# Shaping a minibinder against a DinB-like protein

The starting design is a helical minibinder of 63 residues that rests its first two helices, and the loop joining them, against a DinB-like domain-containing protein from Mucorales. All structures and binding outcomes here come from a prediction model, and none has been measured in an assay.

Target sequence, possibly one domain of the protein: MPSTSADHRSELIYNVADKTLQQMVDLIPRLPDDTTFTKPSVVMQGGTIGKHARHVYDHFHLLFANLAKDPNAEWLVDFDARARNCPMENAREVAIQNYRDIQTKLAQVRDQIPLNTPLTLAATVDPSDDTKVEFSSTFDRELWYCCMHAIHHYASVKAICIENGLQVPHEFGTAPSTVQYEHRQEVSK

Starting binder: MEGMTLEERKAHLREVLKIAKKILPEFPPEAFRSLFFEILDRNGLSPEFTIEVVGYSEFRYFL

In silico complex, binder last:
């Protein structure tokens, strides 16, 4: 049990990040093959399970891409800075390993980087303008954003799984507040 | 989906709706409307066209 409210807050935040990544790590082995992982969806047109898994990974990966070794250096995060060559989109074993690598990174930084560490978020806000807008943010805020971003993609993955006749846990791709609300409604009955 | 005949578009819509009927019950009810509209949008289908093909009574079932 954490000894302070800050320790409890930290536990909650790192817990949800790890559990969010673990949802995909647990789902992928339930897929029968890599063909299912790469099959284009009818209902979520333009998507595959692999592409959604890669988009989730990219956000977590990019959060740490420019983490500075020098405490005076700027921590710049740009979630639009995507790699082109993405073997994890096509191979479940690569995707699982990439997700586990992020889980390992989270465990490593937990004791090294305060959650309130400042960072600068650079983003494209107008598709017709190449100017990146910069926002003041913090590590914990962007870590939570990566989680909510993942949950959004997981909803698409769940839809694709069901389209292909696969069973998916009810809570996969459901926001924590929605899960809490549903549980409270069931208990009050 | 450029170049589809009207009948091909109707057939595609019916396939999408068949799959959506399997998908939506696996989500929380408050997600039905937003997920259904996202499914239509990704397939280049409009609510108006859907109502025209299947009627409002059936369309409402997905909400």
């Amino acid at each position: 049990m954490p000894s302070t409210s800050a320790d409890h807050r930290s536990e909650l935040i790192y817990n949800v990040a790890d559990k969010t990544l673990q949802q995909m790590v647990d789902l992928i082995p339930r897929l029968p093959d890599d063909t299912t992982f790469t099959k284009p969806s009818v209902v979520m047109q333009g998507g595959t399970i692999g592409k959604h898994a890669r988009h989730v990974y990219d956000h977590f990966h990019l959060l740490f891409a420019n983490l500075a070794k020098d405490p005076n250096a700027e921590w710049l995060v740009d979630f639009d800075a995507r790699a082109r060559n993405c073997p994890m989109e096509n191979a479940r074993e690569v995707a699982i390993q990439n997700y586990r690598d992020i889980q390992t990174k989270l465990a490593q930084v937990r004791d090294q980087i305060p959650l309130n560490t400042p960072l600068t978020l650079a983003a494209t806000v107008d598709p017709s303008d190449d100017t990146k807008v910069e926002f003041s943010s913090t590590f914990d805020r962007e870590l939570w954003y990566c989680c909510m971003h993942a949950i959004h993609h997981y909803a698409s993955v769940k839809a694709i799984c069901i389209e292909n006749g696969l069973q998916v846990p009810h809570e996969f791709g459901t926001a924590p507040s929605t899960v809490q609300y549903e549980h409270r409604q069931e208990v009050s009955k | 989906m450029e170049g589809m005949t009207l009948e091909e578009r109707k057939a595609h819509l019916r396939e999408v709706l068949k799959i959506a009927k399997k998908i939506l019950p696996e989500f929380p009810p408050e997600a039905f409307r937003s997920l259904f509209f996202e499914i239509l949008d990704r397939n280049g289908l409009s609510p108006e066209f859907t109502i025209e093909v299947v009627g409002y009574s059936e369309f409402r079932y997905f909400l």

On the binder's first helix, Ile19 packs against target Val42, Val43 and Glu163, and Ile23 against target Val43, Ala159 and Ile162. Binder Glu26 leans on target Ile162 and hydrogen-bonds through its backbone to target Lys158. In the binder's loop, Phe27 lies on target Ala155 and Lys158, while Pro28 meets target Thr178.

From the second helix, Glu38, Ile39, Arg42 and Asn43 face the target loop running from Val42 to Gln45, the last two hydrogen-bonding to its backbone.

Each trial mutates the incumbent, the best binder so far, and is compared with it.

## The two helices and their connecting loop

With Glu15Pro and Phe27Val, is the binder predicted to become less sticky toward the target? Yes, far less. Binder Glu15 only grazes target Val42, whereas Phe27 covers target Ala155 and Lys158, and the variant cannot be placed with confidence. Proline may disrupt the first helix, and valine may be too short to replace the ring, but this trial cannot separate the two.

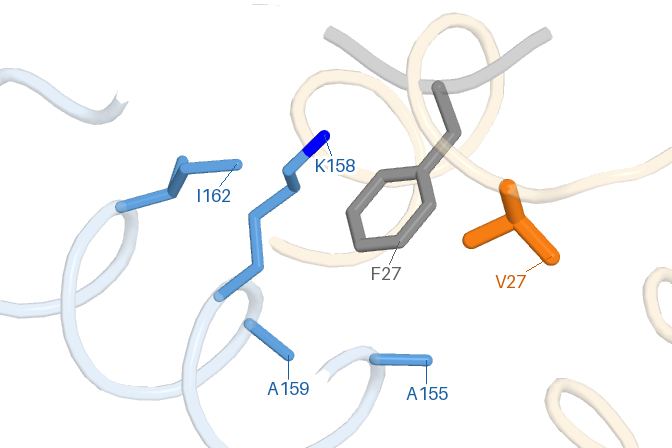
Phe27Val beside target Ala155, Lys158, Ala159 and Ile162, with the old side chain gray, the new one orange and the target's residues blue. The close-ups each come from a single predicted structure, whose polar contacts are dashed; only those that persist from model to model count as bonds in the text.

How does Ile39Leu fare against the incumbent? It is predicted to fare far worse. Binder Ile39 packs on target Val43, but with leucine no reliable binding pose emerges. The two side chains are equally large and similarly hydrophobic, so shape, here the position of the branch, probably matters.

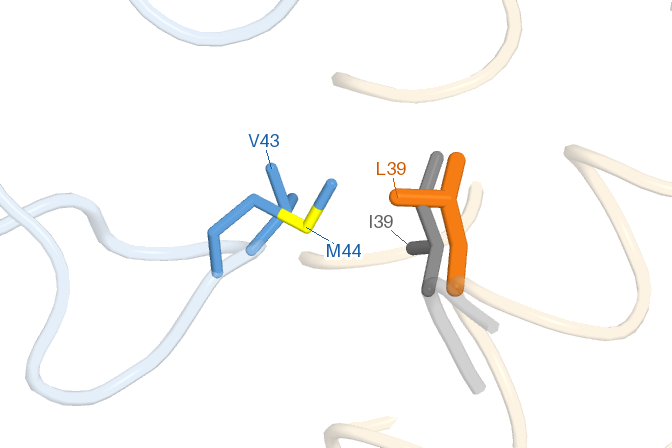
Ile39Leu beside target Val43 and Met44.

Would Glu15Ile with Ile39Met count as affinity maturation? Yes, predicted affinity rises, and the variant becomes the incumbent. Binder Ile15 brushes target Val42 as glutamate did, and Met39 keeps the packing on target Val43. Elsewhere, binder Lys22 now packs on target Ile162, and Arg42 on target Gln45. Flexible methionine may fit the loop more comfortably, and isoleucine may suit a neighbouring valine better than a charge does, but neither is tested alone.

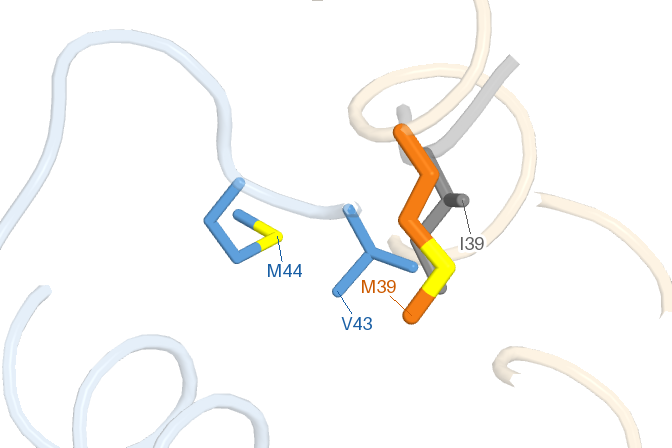
Ile39Met beside target Val43 and Met44.

Do Ile19Arg and Phe27Asn make the modelled binder less sticky? Yes, much less. In the incumbent, Ile19 sits against target Val42, Val43 and Glu163, and Phe27 against target Ala155, Lys158 and Ala159. The variant finds no convincing position. Arginine could in principle pair with target Glu163, but both mutations put polar groups where hydrophobic side chains pack, a likely cost.

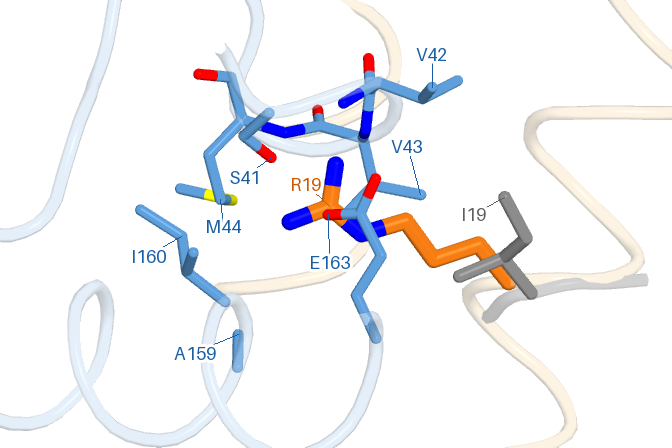
Ile19Arg, laid onto the earlier design's pose, among target residues including Val42, Val43, Ala159 and Glu163.

How does the binder fare with Ala20Ser and Phe27Trp? Far worse, by prediction. Binder Ala20 lightly touches target Val43, and Phe27 lies along the target helix at Ala155, Lys158 and Ala159; after the mutations, the pose is uncertain. Tryptophan may be too bulky for that spot, although serine, more polar and less helix-friendly than alanine, could also be responsible.

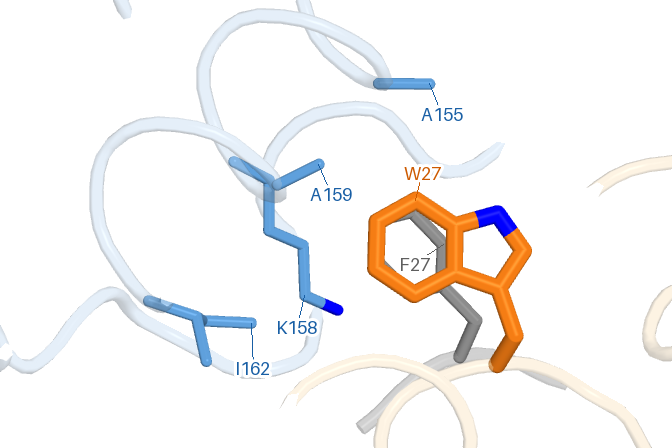
Phe27Trp beside target Ala155, Lys158, Ala159 and Ile162.

Is Ile15Tyr an affinity-maturing mutation? No, it sharply erodes predicted affinity. Tyrosine packs on target Val42, which isoleucine only skims, but binder Ile19 loses that same valine. Binder Lys22 also leaves target Ile162, and Phe27 leaves target Ala159. The large ring seems to gain its contact by nudging the rest of the helix out of place.

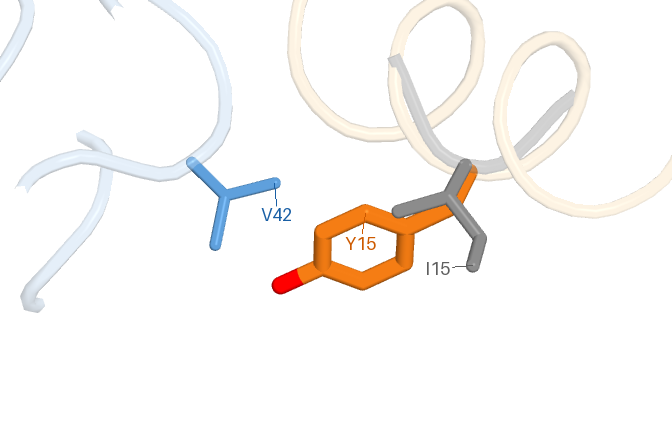
Ile15Tyr beside target Val42.

With Phe27Leu and Asn43Thr, is the binder expected to be less sticky? Yes, it is. Binder Leu27 keeps target Ala155 but misses Lys158 and Ala159. Binder Thr43 stays only loosely near the target loop, without asparagine's hydrogen bonds to the backbone of Val42 and Val43. Binder Arg42 stops packing on target Gln45, though Leu35 picks up target Ser156. Both replacements appear to lack reach, and either could explain the decline.

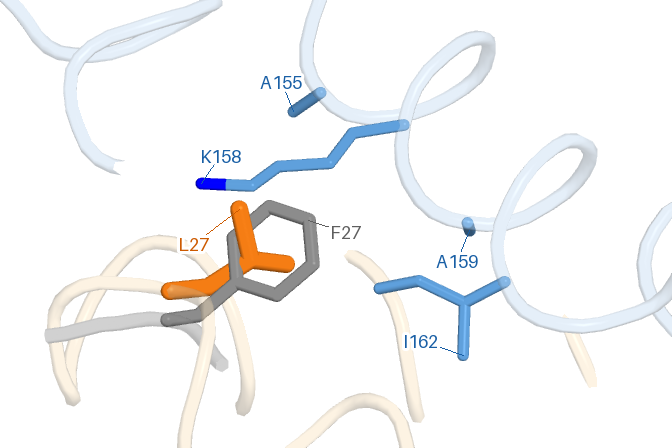
Phe27Leu beside target Ala155, Lys158, Ala159 and Ile162.

How does Ala31Ser with Met39Ile compare with the incumbent? The prediction is far worse. Binder position 31 has no lasting target contact either way, and Ile39 still packs on target Val43. However, the packing of binder Lys22 on target Ile162 and of Arg42 on target Gln45 disappears. Both contacts arrived with Met39, which suggests that methionine helps seat the binder, though serine may share the blame.

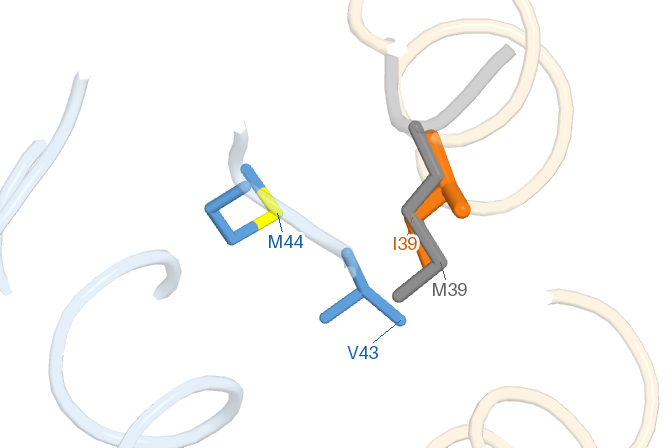
Met39Ile beside target Val43 and Met44.

Would Ile23His mature affinity? No, predicted affinity falls steeply. In the incumbent, Ile23 nestles against target Ala159, Ile162 and Glu163, and with histidine the model cannot settle on a pose. A flat, polar ring is probably a poor match for a patch made largely of small and branched hydrocarbon side chains.

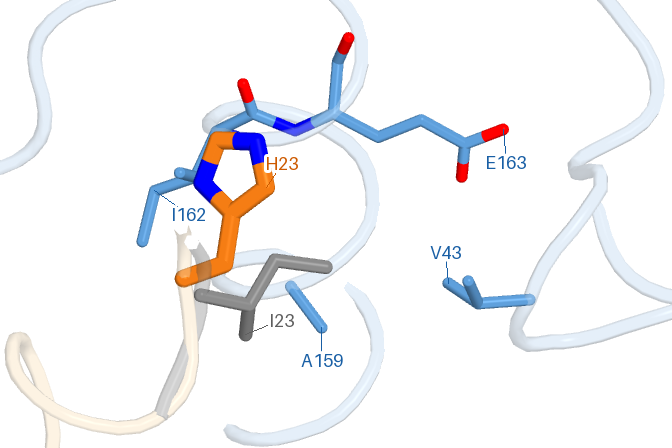
Ile23His, laid onto the earlier design's pose, beside target Val43, Ala159, Ile162 and Glu163.

## The rim of the interface

Does Ser34Asp leave the binder less sticky in the prediction? No, it becomes stickier, and this variant takes over as the incumbent. Neither serine nor aspartate at this second-helix position keeps a steady hold on the target, and binder Phe27 even loses target Ala159. The contacts do not explain the gain. The added negative charge might help stabilize the binder's own helix.

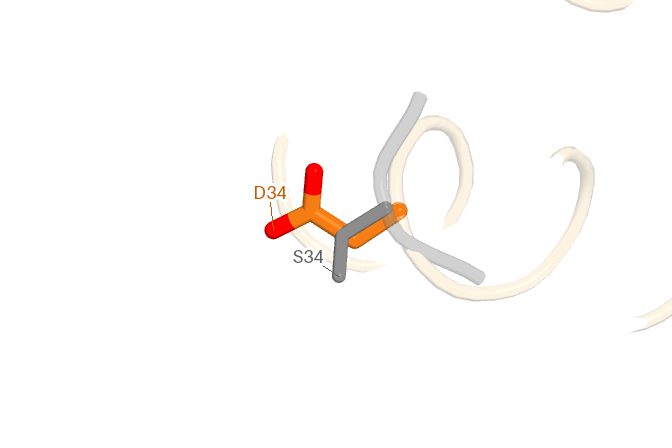
Ser34Asp, with no target residue close enough to be drawn.

How does the pairing of Ile15Tyr and Gly44Glu fare? It is predicted to fare far worse. Binder Tyr15 again turns a light touch on target Val42 into packing, and Ile19 again loses that valine. Position 44, in a binder loop, stays clear of the target with either residue. Tyrosine alone was costly earlier and is the likelier cause, though replacing a loop glycine could add strain.

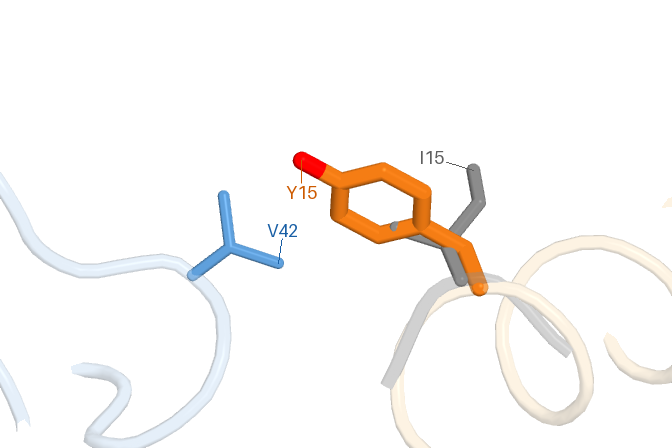
Ile15Tyr beside target Val42.

Do His12Asn and Leu24Lys together mature affinity? Yes, computed affinity improves, and both pass into the new incumbent. Binder Asn12 gives up histidine's faint contact with target Val42, and position 24 has no regular target partner before or after. Binder Leu35, on the second helix, gains packing on target Ala155. The two first-helix mutations may act indirectly, by adjusting how the helices sit, but their separate effects are unknown.

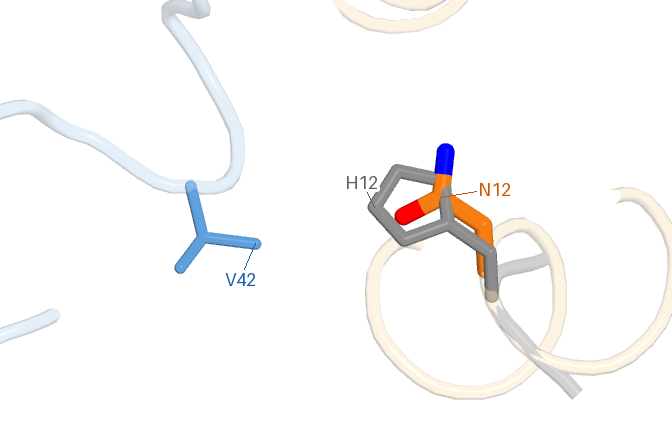
His12Asn beside target Val42.

With Leu45Tyr and Glu52Ser, is the binder predicted to be less sticky? No, it is about equally sticky, so the incumbent stays. Binder position 45 lies in a loop and position 52 on the third helix, and neither engages the target consistently, before or after. That may be why a new ring and a lost charge make little net difference.

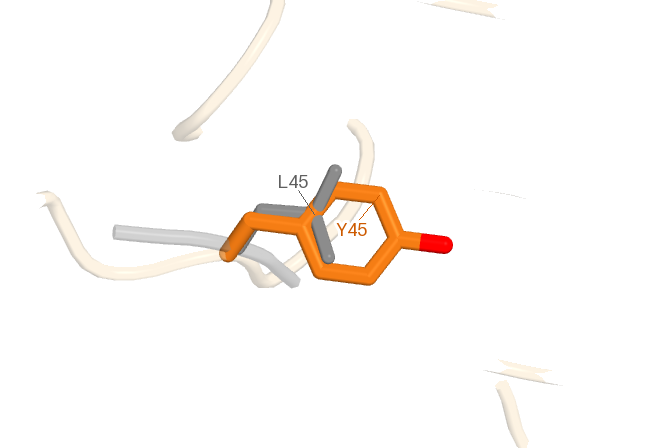
Leu45Tyr, with no target residue close enough to be drawn.

## Contacts with the target's helix and loop

How does the variant carrying Glu26Asp and Arg42His fare? Far worse, according to the model. Binder Glu26 packs on target Ile162 and hydrogen-bonds through its backbone to target Lys158. Binder Arg42 stretches along target Met44 and Gln45, bonding to the latter's backbone. The variant has no dependable pose. Both replacements are shorter and may fall short of their partners, though the loss cannot be assigned to either.

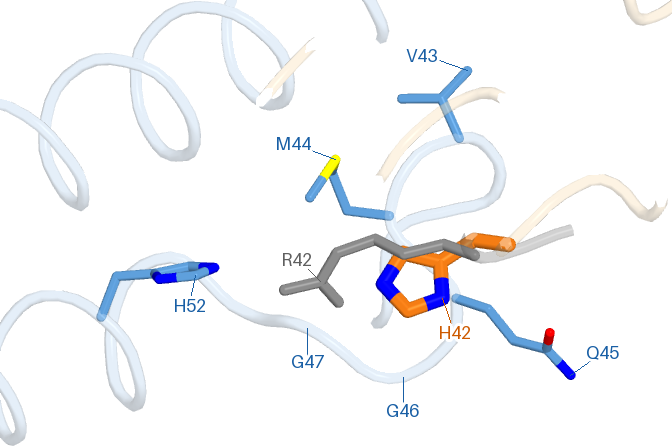
Arg42His beside target residues including Val43, Met44, Gln45 and Gly46.

Is Glu26Gly on its own affinity-maturing? No, it lowers predicted affinity. The backbone hydrogen bond to target Lys158 survives, since it needs no side chain, but position 26 no longer packs on target Ile162. Binder Lys22 moves onto that isoleucine, and Met39 replaces Leu35 against target Met44. Glutamate's carbon stem therefore seems useful as packing, and glycine may also loosen the helix.

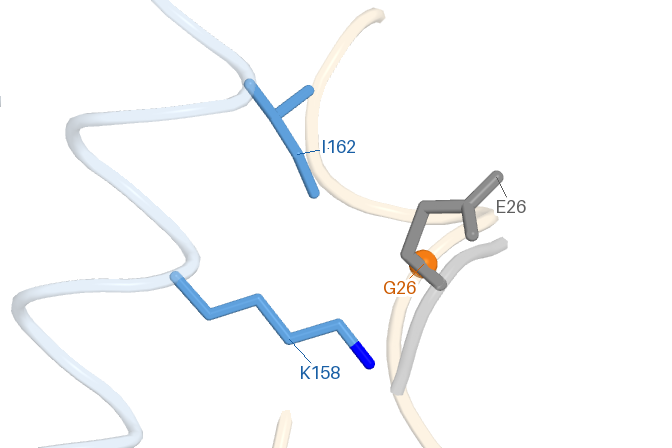
Glu26Gly beside target Lys158 and Ile162.

Are Ile23Thr and Leu35Ile expected to make the binder less sticky? Yes, and the incumbent is kept. Binder Thr23 only grazes target Ala159 and Ile162, where isoleucine packs against them. Ile35 retains leucine's contacts with target Met44 and Ala155, and binder Met39 gains target Met44. The smaller, more polar threonine is the likelier culprit, consistent with the histidine trial, although it is not tested alone.

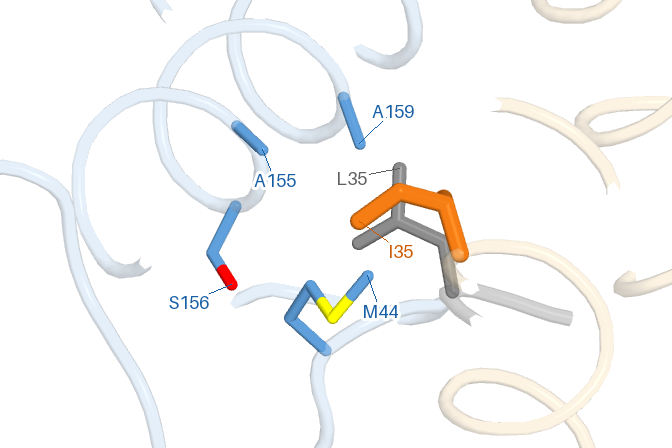
Leu35Ile beside target Met44, Ala155, Ser156 and Ala159.

## The resulting design and what the target favors

The best design carries His12Asn, Glu15Ile, Leu24Lys, Ser34Asp and Ile39Met. It is predicted to bind far better than the start, with a confidently modelled interface.

Final binder: MEGMTLEERKANLRIVLKIAKKIKPEFPPEAFRDLFFEMLDRNGLSPEFTIEVVGYSEFRYFL

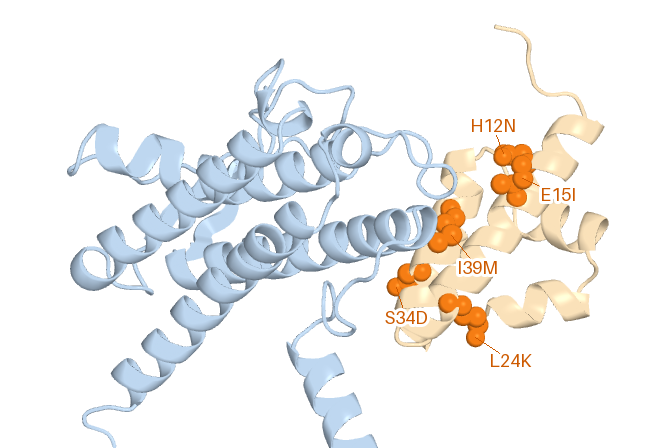
The whole final complex, with the target pale blue, the binder pale orange and the side chains that differ from the start as orange spheres.

Along the target helix from Ala155 to Glu163, the predictions favor close hydrophobic packing: isoleucine at binder position 23, phenylalanine at 27 and the long side chain of glutamate at 26. Binder Lys22 adds a hydrogen bond to the backbone of target Ile162, and Pro28 rests on target Thr178 and Glu182. Binder Ile19 and Leu35 bridge from that helix to the target loop.

At the loop, they favor methionine at binder position 39 against target Val43, with Arg42 and Asn43 long enough to hydrogen-bond to the target backbone and Glu38 lying on target Met44. Polar residues at binder positions 12, 24 and 34 accompany predicted gains without steady target contact.

The predictions most clearly disfavor tyrosine at binder position 15, histidine at 23, glycine at 26 and leucine at 39. They also argue against replacing Ile19, Phe27, Arg42 or Asn43, although those are only tested alongside other mutations. Above all, they favor side chains that fit without displacing their neighbours.